Researcher: The starting design is a 63-residue minibinder against glycogen synthase kinase-3 beta from Protostomia. How does it sit?

Target: MSLKDANKVVTVSAYLGQGDKSKEISYTDTKVIGNGSFGVVYQARLCDTDEVVAVKKVLQDRRFKNRELQIMRQLDHPNIVQLKYFFHFVGERKDDVYLNLVLEFVPETVYRVARRYSRQKETIPILFVKLYMYQLLRSLAYIHHKGICHRDIKPQNLLLNPATGVLKLCDFGRSVVYLFHSLIE

Starting binder: SERFISKLPIDGDSYFMLIVYIDETKDGTTEITAEFEMSKKGNPERFLFTLDKKGDLHVRELS

Modelled complex:
Amino acid sequence: MSLKDANKVVTVSAYLGQGDKSKEISYTDTKVIGNGSFGVVYQARLCDTDEVVAVKKVLQDRRFKNRELQIMRQLDHPNIVQLKYFFHFVGERKDDVYLNLVLEFVPETVYRVARRYSRQKETIPILFVKLYMYQLLRSLAYIHHKGICHRDIKPQNLLLNPATGVLKLCDFGRSVVYLFHSLIE
Amino acid sequence: SERFISKLPIDGDSYFMLIVYIDETKDGTTEITAEFEMSKKGNPERFLFTLDKKGDLHVRELS
């Protein structure tokens, strides 16, 4: 892969995260920012708005609907990473279809912030812990009301904007839906 | 009630431990409680966070 590939403009027909509408989107300045068993996460820039986004690319199992996609389309909360668009792309093997989630970009994580403090032999000040906990618990209340269990709460999945202090829950790849009204606990 | 636990080491002796409880009251409202522990070199600090039904956060340090 050459540096020219990173500068290329990618143009696709994508669905809005919410609703049934589609539109043509273009993005550029693509670079890998994460890898896992799920697939790959890229950082990119939308050409029309100049907005930085994350593109999570996962192999789509043709036998099943993607649960992460189905869950994220229901979510609209200030402390949950926004699904802006999604689209499918046929890979080099013609049987391989990749789901691409175009997500709001958030530059940091609680994990990275905690490690930075730890390397300086410090802990996160309690004021920031209170701020982050408030936001996390509000996001959990919201998804619980919708019958969704995240199942992977960890510092790596708590995204942070250090300039604003805003925390956003991400990565619904392990999440499940349940019928809460049927359970008395 | 529902609960889930997250315990992840950060580095060396440092870790976070979070236990979240989600409870519905008889009037159908939700209360979320979290026990949070942060330990550095064996010196844990523990807190109880409660998000009440009004959406207000309450914090109490545990001994």

Modeller: Every structure and outcome here is a computational prediction, and none comes from an assay. The binder lays five strands across target helices and loops. Its F36, F47 and F49 cover target I126, V129 and M133, while its F4 and I32 meet target L140.

Researcher: The first step is F4L, I32R, L51M and L57R. Besides L140, the old residues touch target Y134, L137, R138, A141 and I153. Does the variant outperform the starting design?

Modeller: No, it is predicted to underperform badly, with no reliable placement on the target. Arginines may be too costly on this largely hydrophobic face, though no edit is isolated. The start remains the parent sequence.

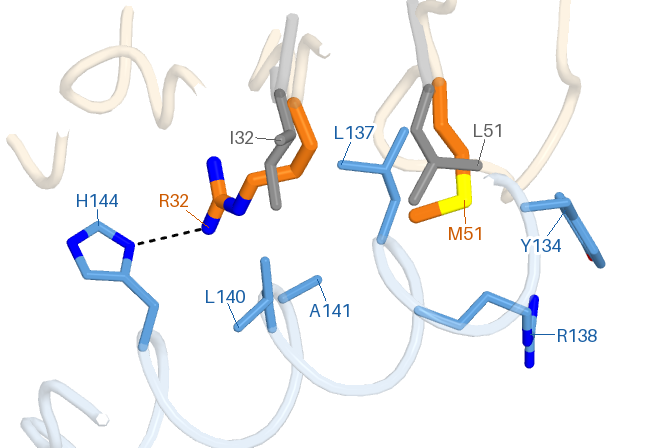
L51M and I32R near target Y134, L137 and L140, with old side chains gray, new ones orange and target residues blue. Here and below, any dashes link polar atoms that lie close in one sampled model; only those that persist from model to model count as bonds in the text.

Researcher: Next come P9L, K40I and K41S. P9 grazes target Y111, K41 has no steady partner, and K40 lies along target K121, E122 and T123, hydrogen bonding to the K121 backbone. Do they raise, lower or preserve binding?

Modeller: They raise predicted binding, and all carry forward. I40 loses the hydrogen bond but keeps the packing and adds target S118, while L9 and S41 make no lasting contact. Shedding positive charge near target K121 may help, but the credit is shared.

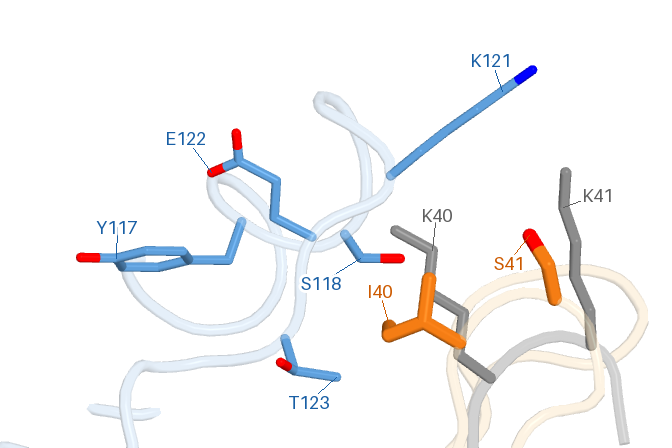
K40I and K41S beside target S118, K121, E122 and T123.

Researcher: I32 packs against target L137, L140 and A141. Does I32Y favour or disfavour the complex?

Modeller: It strongly disfavours it in the prediction. Tyrosine hydrogen bonds to target H144 but leaves both leucines, and binder F4 loses L140 and I153. The ring is probably too large here.

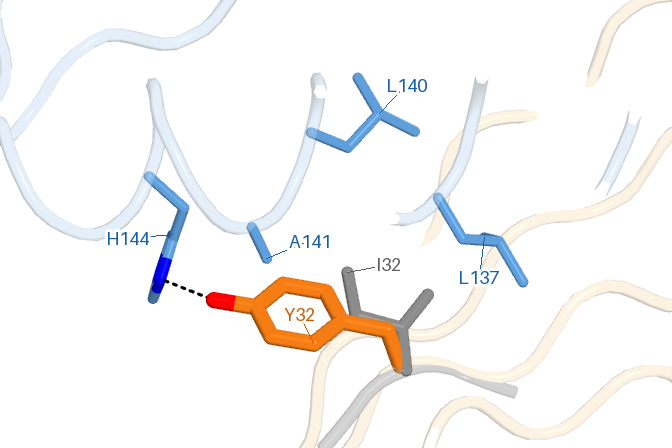
I32Y with target L137, L140, A141 and H144.

Researcher: I22 rests on target H144. Does I22T hold on more tightly?

Modeller: Seemingly not; its predicted grip loosens greatly. Threonine still touches H144 and adds a hydrogen bond, but binder F36 loses target M133. Nonpolar cover for the histidine may matter more than a polar partner.

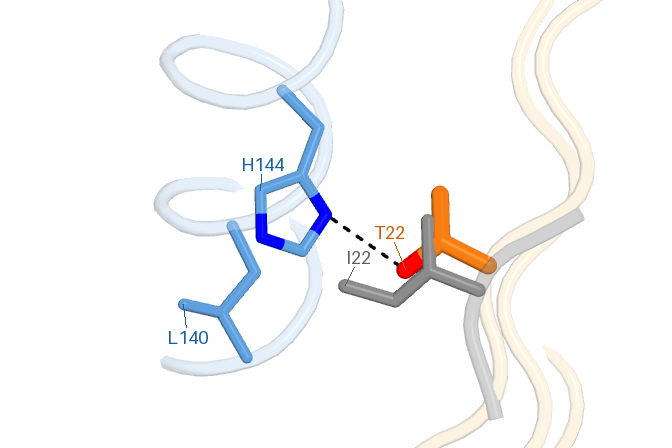
I22T with target L140 and H144.

Researcher: Take L8F, V20R, M38H and V59Q. L8 touches target Y111 and P155, V20 brushes L140, M38 meets T123 and V59 meets K130. Variant and parent sequence bind about equally: true or false?

Modeller: False; the variant is predicted to bind far worse and finds no dependable pose. Arginine beside target L140 is one suspect among several.

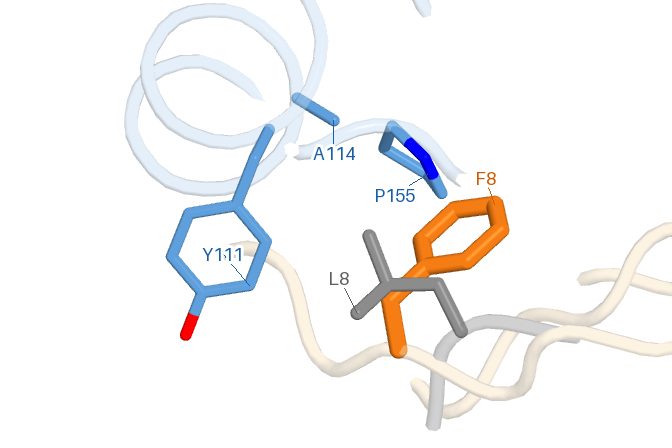
L8F near target Y111, A114 and P155, with the variant laid onto the earlier design's pose.

Researcher: Now F4M, S14N and F49Y. F4 contacts target L140 and I153, S14 skims S118, and F49 covers V129, K130 and M133. Does this beat the parent sequence?

Modeller: No, it falls far behind in the prediction, and its position is uncertain. Burying a hydroxyl at binder position 49 could be costly, but that edit is not seen alone.

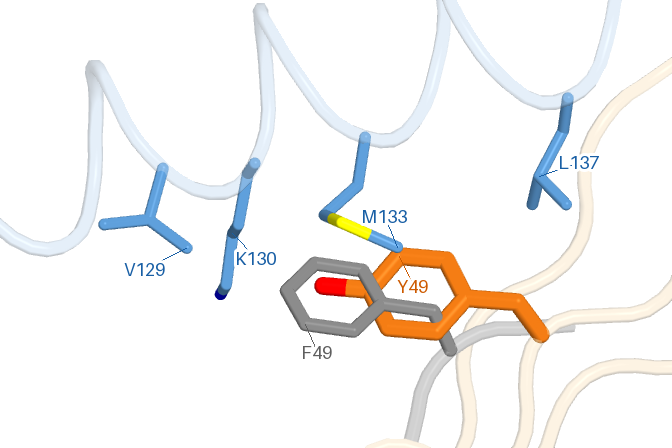
F49Y with target V129, K130, M133 and L137.

Researcher: I10 touches target S118. What does I10L do to binding?

Modeller: It raises predicted binding and joins the parent sequence. Leucine reaches target A114 and R115 as well, and binder D11 gains a salt bridge to R115. Branching farther from the backbone apparently fits this helix better.

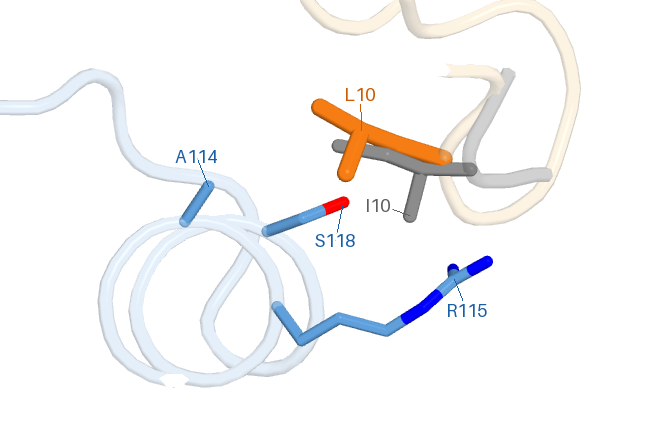
I10L against target A114, R115 and S118.

Researcher: F47 leans on target I126. Is the complex favoured or disfavoured by F47Y?

Modeller: Neither, as modelled. The ring keeps its contact with I126, and the hydroxyl finds no target partner. The parent sequence keeps F47.

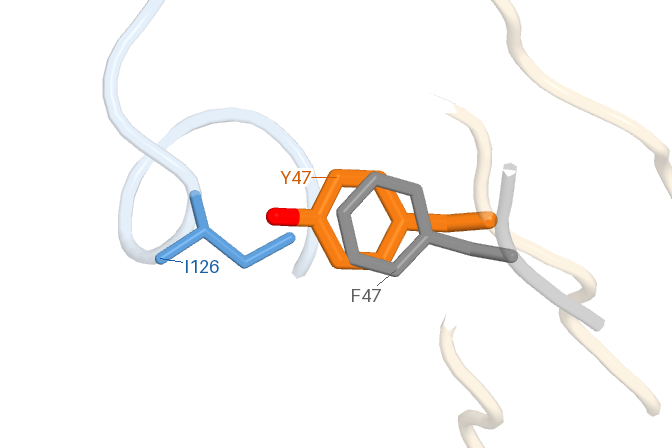
F47Y beside target I126.

Researcher: Consider F49W, L57P and V59T. F49 spans target V129, K130 and M133, L57 touches Y134, and V59 touches K130. Is the grip tighter?

Modeller: Seemingly not; it is predicted to be far looser, with no convincing docked arrangement. Proline may disrupt the fifth strand, or tryptophan may crowd the target helix.

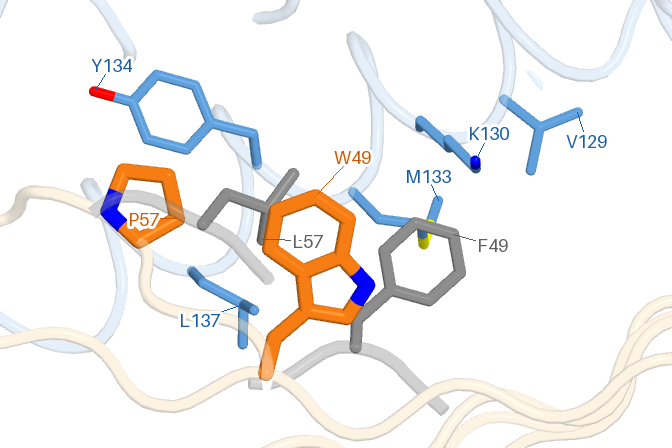
F49W and L57P near target V129, K130, M133 and Y134.

Researcher: With A34V, M38L and L57W, the old residues touch target L137, T123 and V129, and Y134 respectively. True or false: binding stays about equal?

Modeller: False; predicted binding is far worse, and the binder has no settled pose. All the replacements are hydrophobic, so the trouble may be shape, perhaps the added bulk at binder positions 34 and 57.

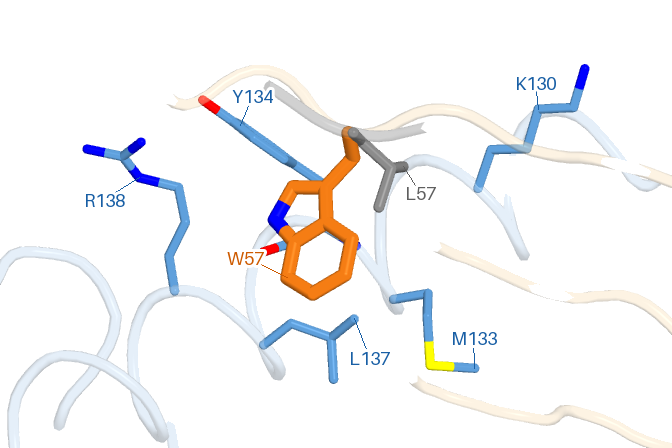
L57W near target K130 and Y134, with the variant laid onto the earlier design's pose.

Researcher: What about F4Q, F16Y, F36L and F47P? In order, these phenylalanines contact target L140 and I153, A114 and I124, V129 and M133, and I126. Does the variant outperform the parent sequence?

Modeller: No, it is predicted to do far worse and cannot be placed with confidence. Losing aromatic packing and putting proline in a strand are both plausible causes.

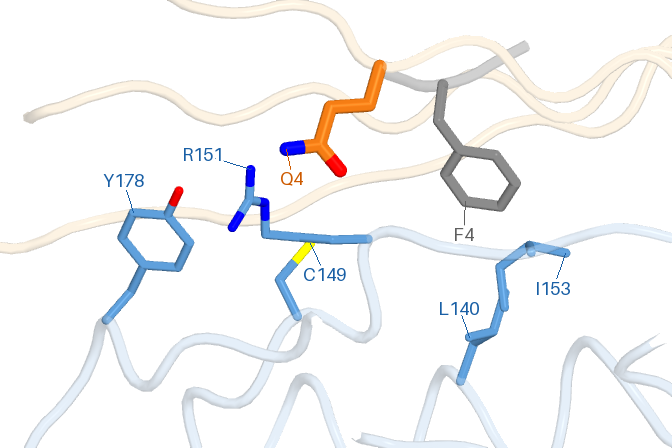
F4Q among target L140, C149, R151 and I153.

Researcher: Then F4Y, L10I and F47M. F4 meets target L140 and I153, L10 meets A114, R115 and S118, and F47 meets I126. Is binding raised, lowered or preserved?

Modeller: Lowered sharply, by prediction. Y4 leaves L140 and hydrogen bonds to the target H150 backbone, while M47 keeps I126. I10 retains only S118, and binder D11 loses its salt bridge. Undoing the earlier leucine gain probably contributes.

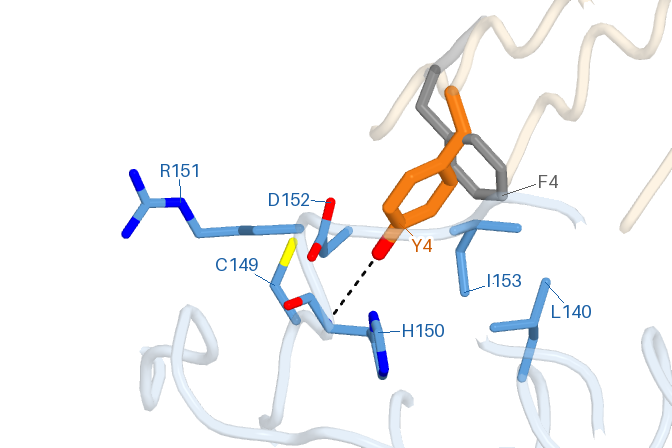
F4Y with target L140, C149, H150, R151 and I153.

Researcher: Next are F4M, L8P, D11E and F47Y. F4 and F47 sit as before, L8 touches target Y111 and P155, and D11 pairs with R115. Is complex formation favoured?

Modeller: It is disfavoured in the model. M4 touches target L140 and C149, and E11 and Y47 keep the old partners. P8 has no steady contact, and binder L10 loses R115 and S118, suggesting that proline disturbs the first strand.

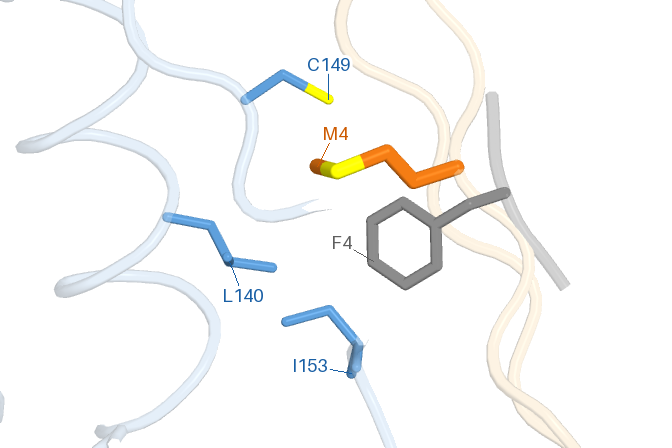
F4M with target L140, C149 and I153.

Researcher: D23 has no steady target contact. Does D23N hold on more tightly?

Modeller: Seemingly not; the predicted grip stays similar. Asparagine also stays clear of the target, so the charge probably matters little. D23 is kept.

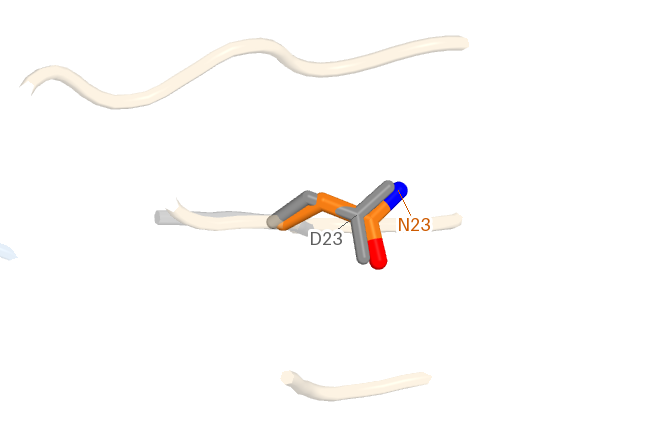
D23N, with no target residue close enough to be drawn.

Researcher: Take L10A, I22L and F47L. L10 lies on target A114, R115 and S118, I22 on H144, and F47 on I126. About equal binding: true or false?

Modeller: False; the variant is predicted to bind far worse, without a trustworthy pose. Alanine probably cannot reach what L10 does, though the other edits may also hurt.

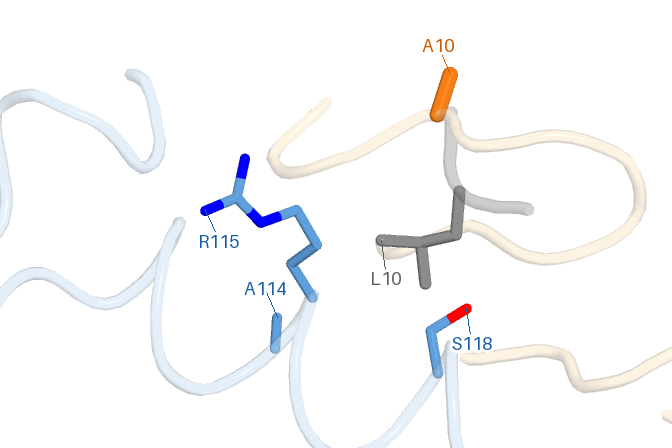
L10A beside target A114, R115 and S118.

Researcher: Now E2D, F4Y, F16H and I32L. E2 touches target C149, F4 touches L140 and I153, F16 touches A114 and I124, and I32 touches L137, L140 and A141. Does this outperform the parent sequence?

Modeller: No, it is predicted to underperform by a wide margin. L32 keeps its partners, but D2 loses contact, Y4 trades L140 for C149, H16 only grazes the target, and binder D11 loses its salt bridge. These losses plausibly add up.

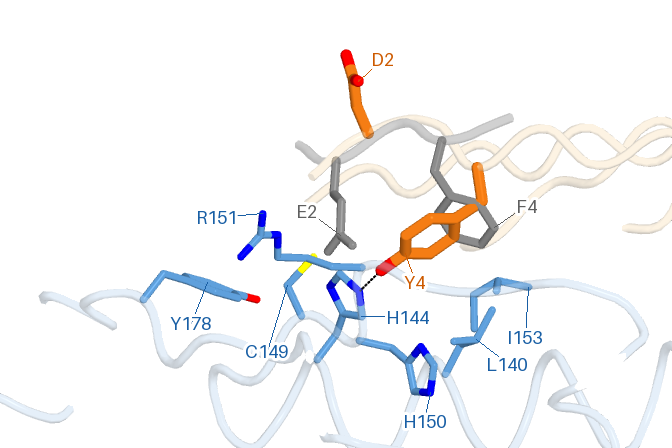
F4Y and E2D near target L140, C149, I153 and Y178.

Researcher: Consider F4M, L8E, Y21K and I32V. F4 and I32 sit as just described, L8 touches target Y111 and P155, and Y21 has no steady partner. Do they raise, lower or preserve binding?

Modeller: They raise predicted binding and are kept. E8 retains the old contacts and hydrogen bonds to target Q156, while the backbone of binder L9 bonds to Y111. M4 packs on target R151 and I153, V32 keeps its hydrophobic patch, and K21 makes no steady contact. Better anchoring of the first strand may explain the gain, but no edit is isolated, and F4M also appears in losing variants.

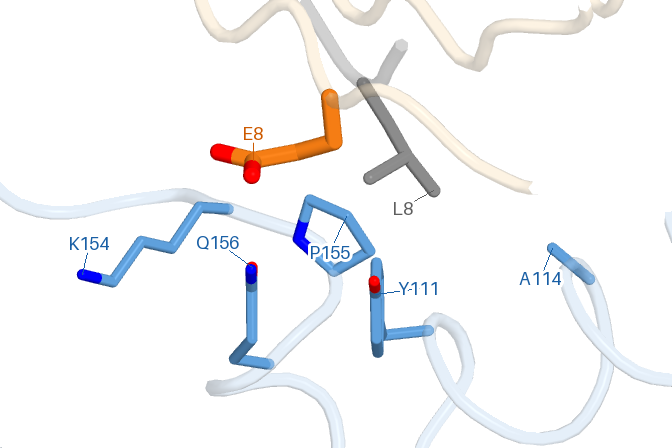
L8E with target Y111, K154, P155 and Q156.

Researcher: Which design is best overall?

Modeller: This latest one, predicted to bind far better than the start, with a confidently modelled interface. It carries F4M, L8E, P9L, I10L, Y21K, I32V, K40I and K41S.

Final binder: SERMISKELLDGDSYFMLIVKIDETKDGTTEVTAEFEMSISGNPERFLFTLDKKGDLHVRELS

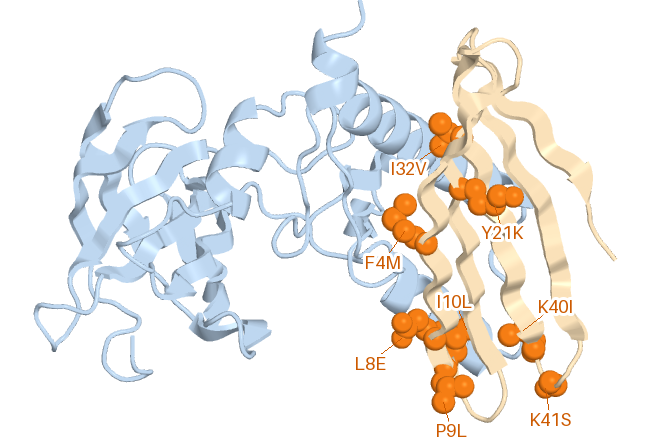
The whole final complex, with the target pale blue, the binder pale orange and side chains that differ from the start as orange spheres.

Researcher: What does this target want from a binder?

Modeller: The predictions favour a closely fitted hydrophobic face. Binder F36 and F49 cover target V129 and M133, phenylalanine or tyrosine at 47 covers I126, and L51 and L57 meet Y134. Position 32 suits valine or isoleucine against target L137, L140 and A141, and 22 prefers isoleucine to threonine against H144.

Around target A114 and S118, the predictions favour binder L10, with F16 and I40 packing nearby. Polar contacts lie at the rim, where binder E8 meets target Q156 and D11 pairs with R119 and K121 in the final model.

They argue against tyrosine at 32 and against trading packing for a hydrogen bond. Less certainly, since these edits come in groups, they disfavour new prolines in strands and arginine or extra bulk on the hydrophobic face.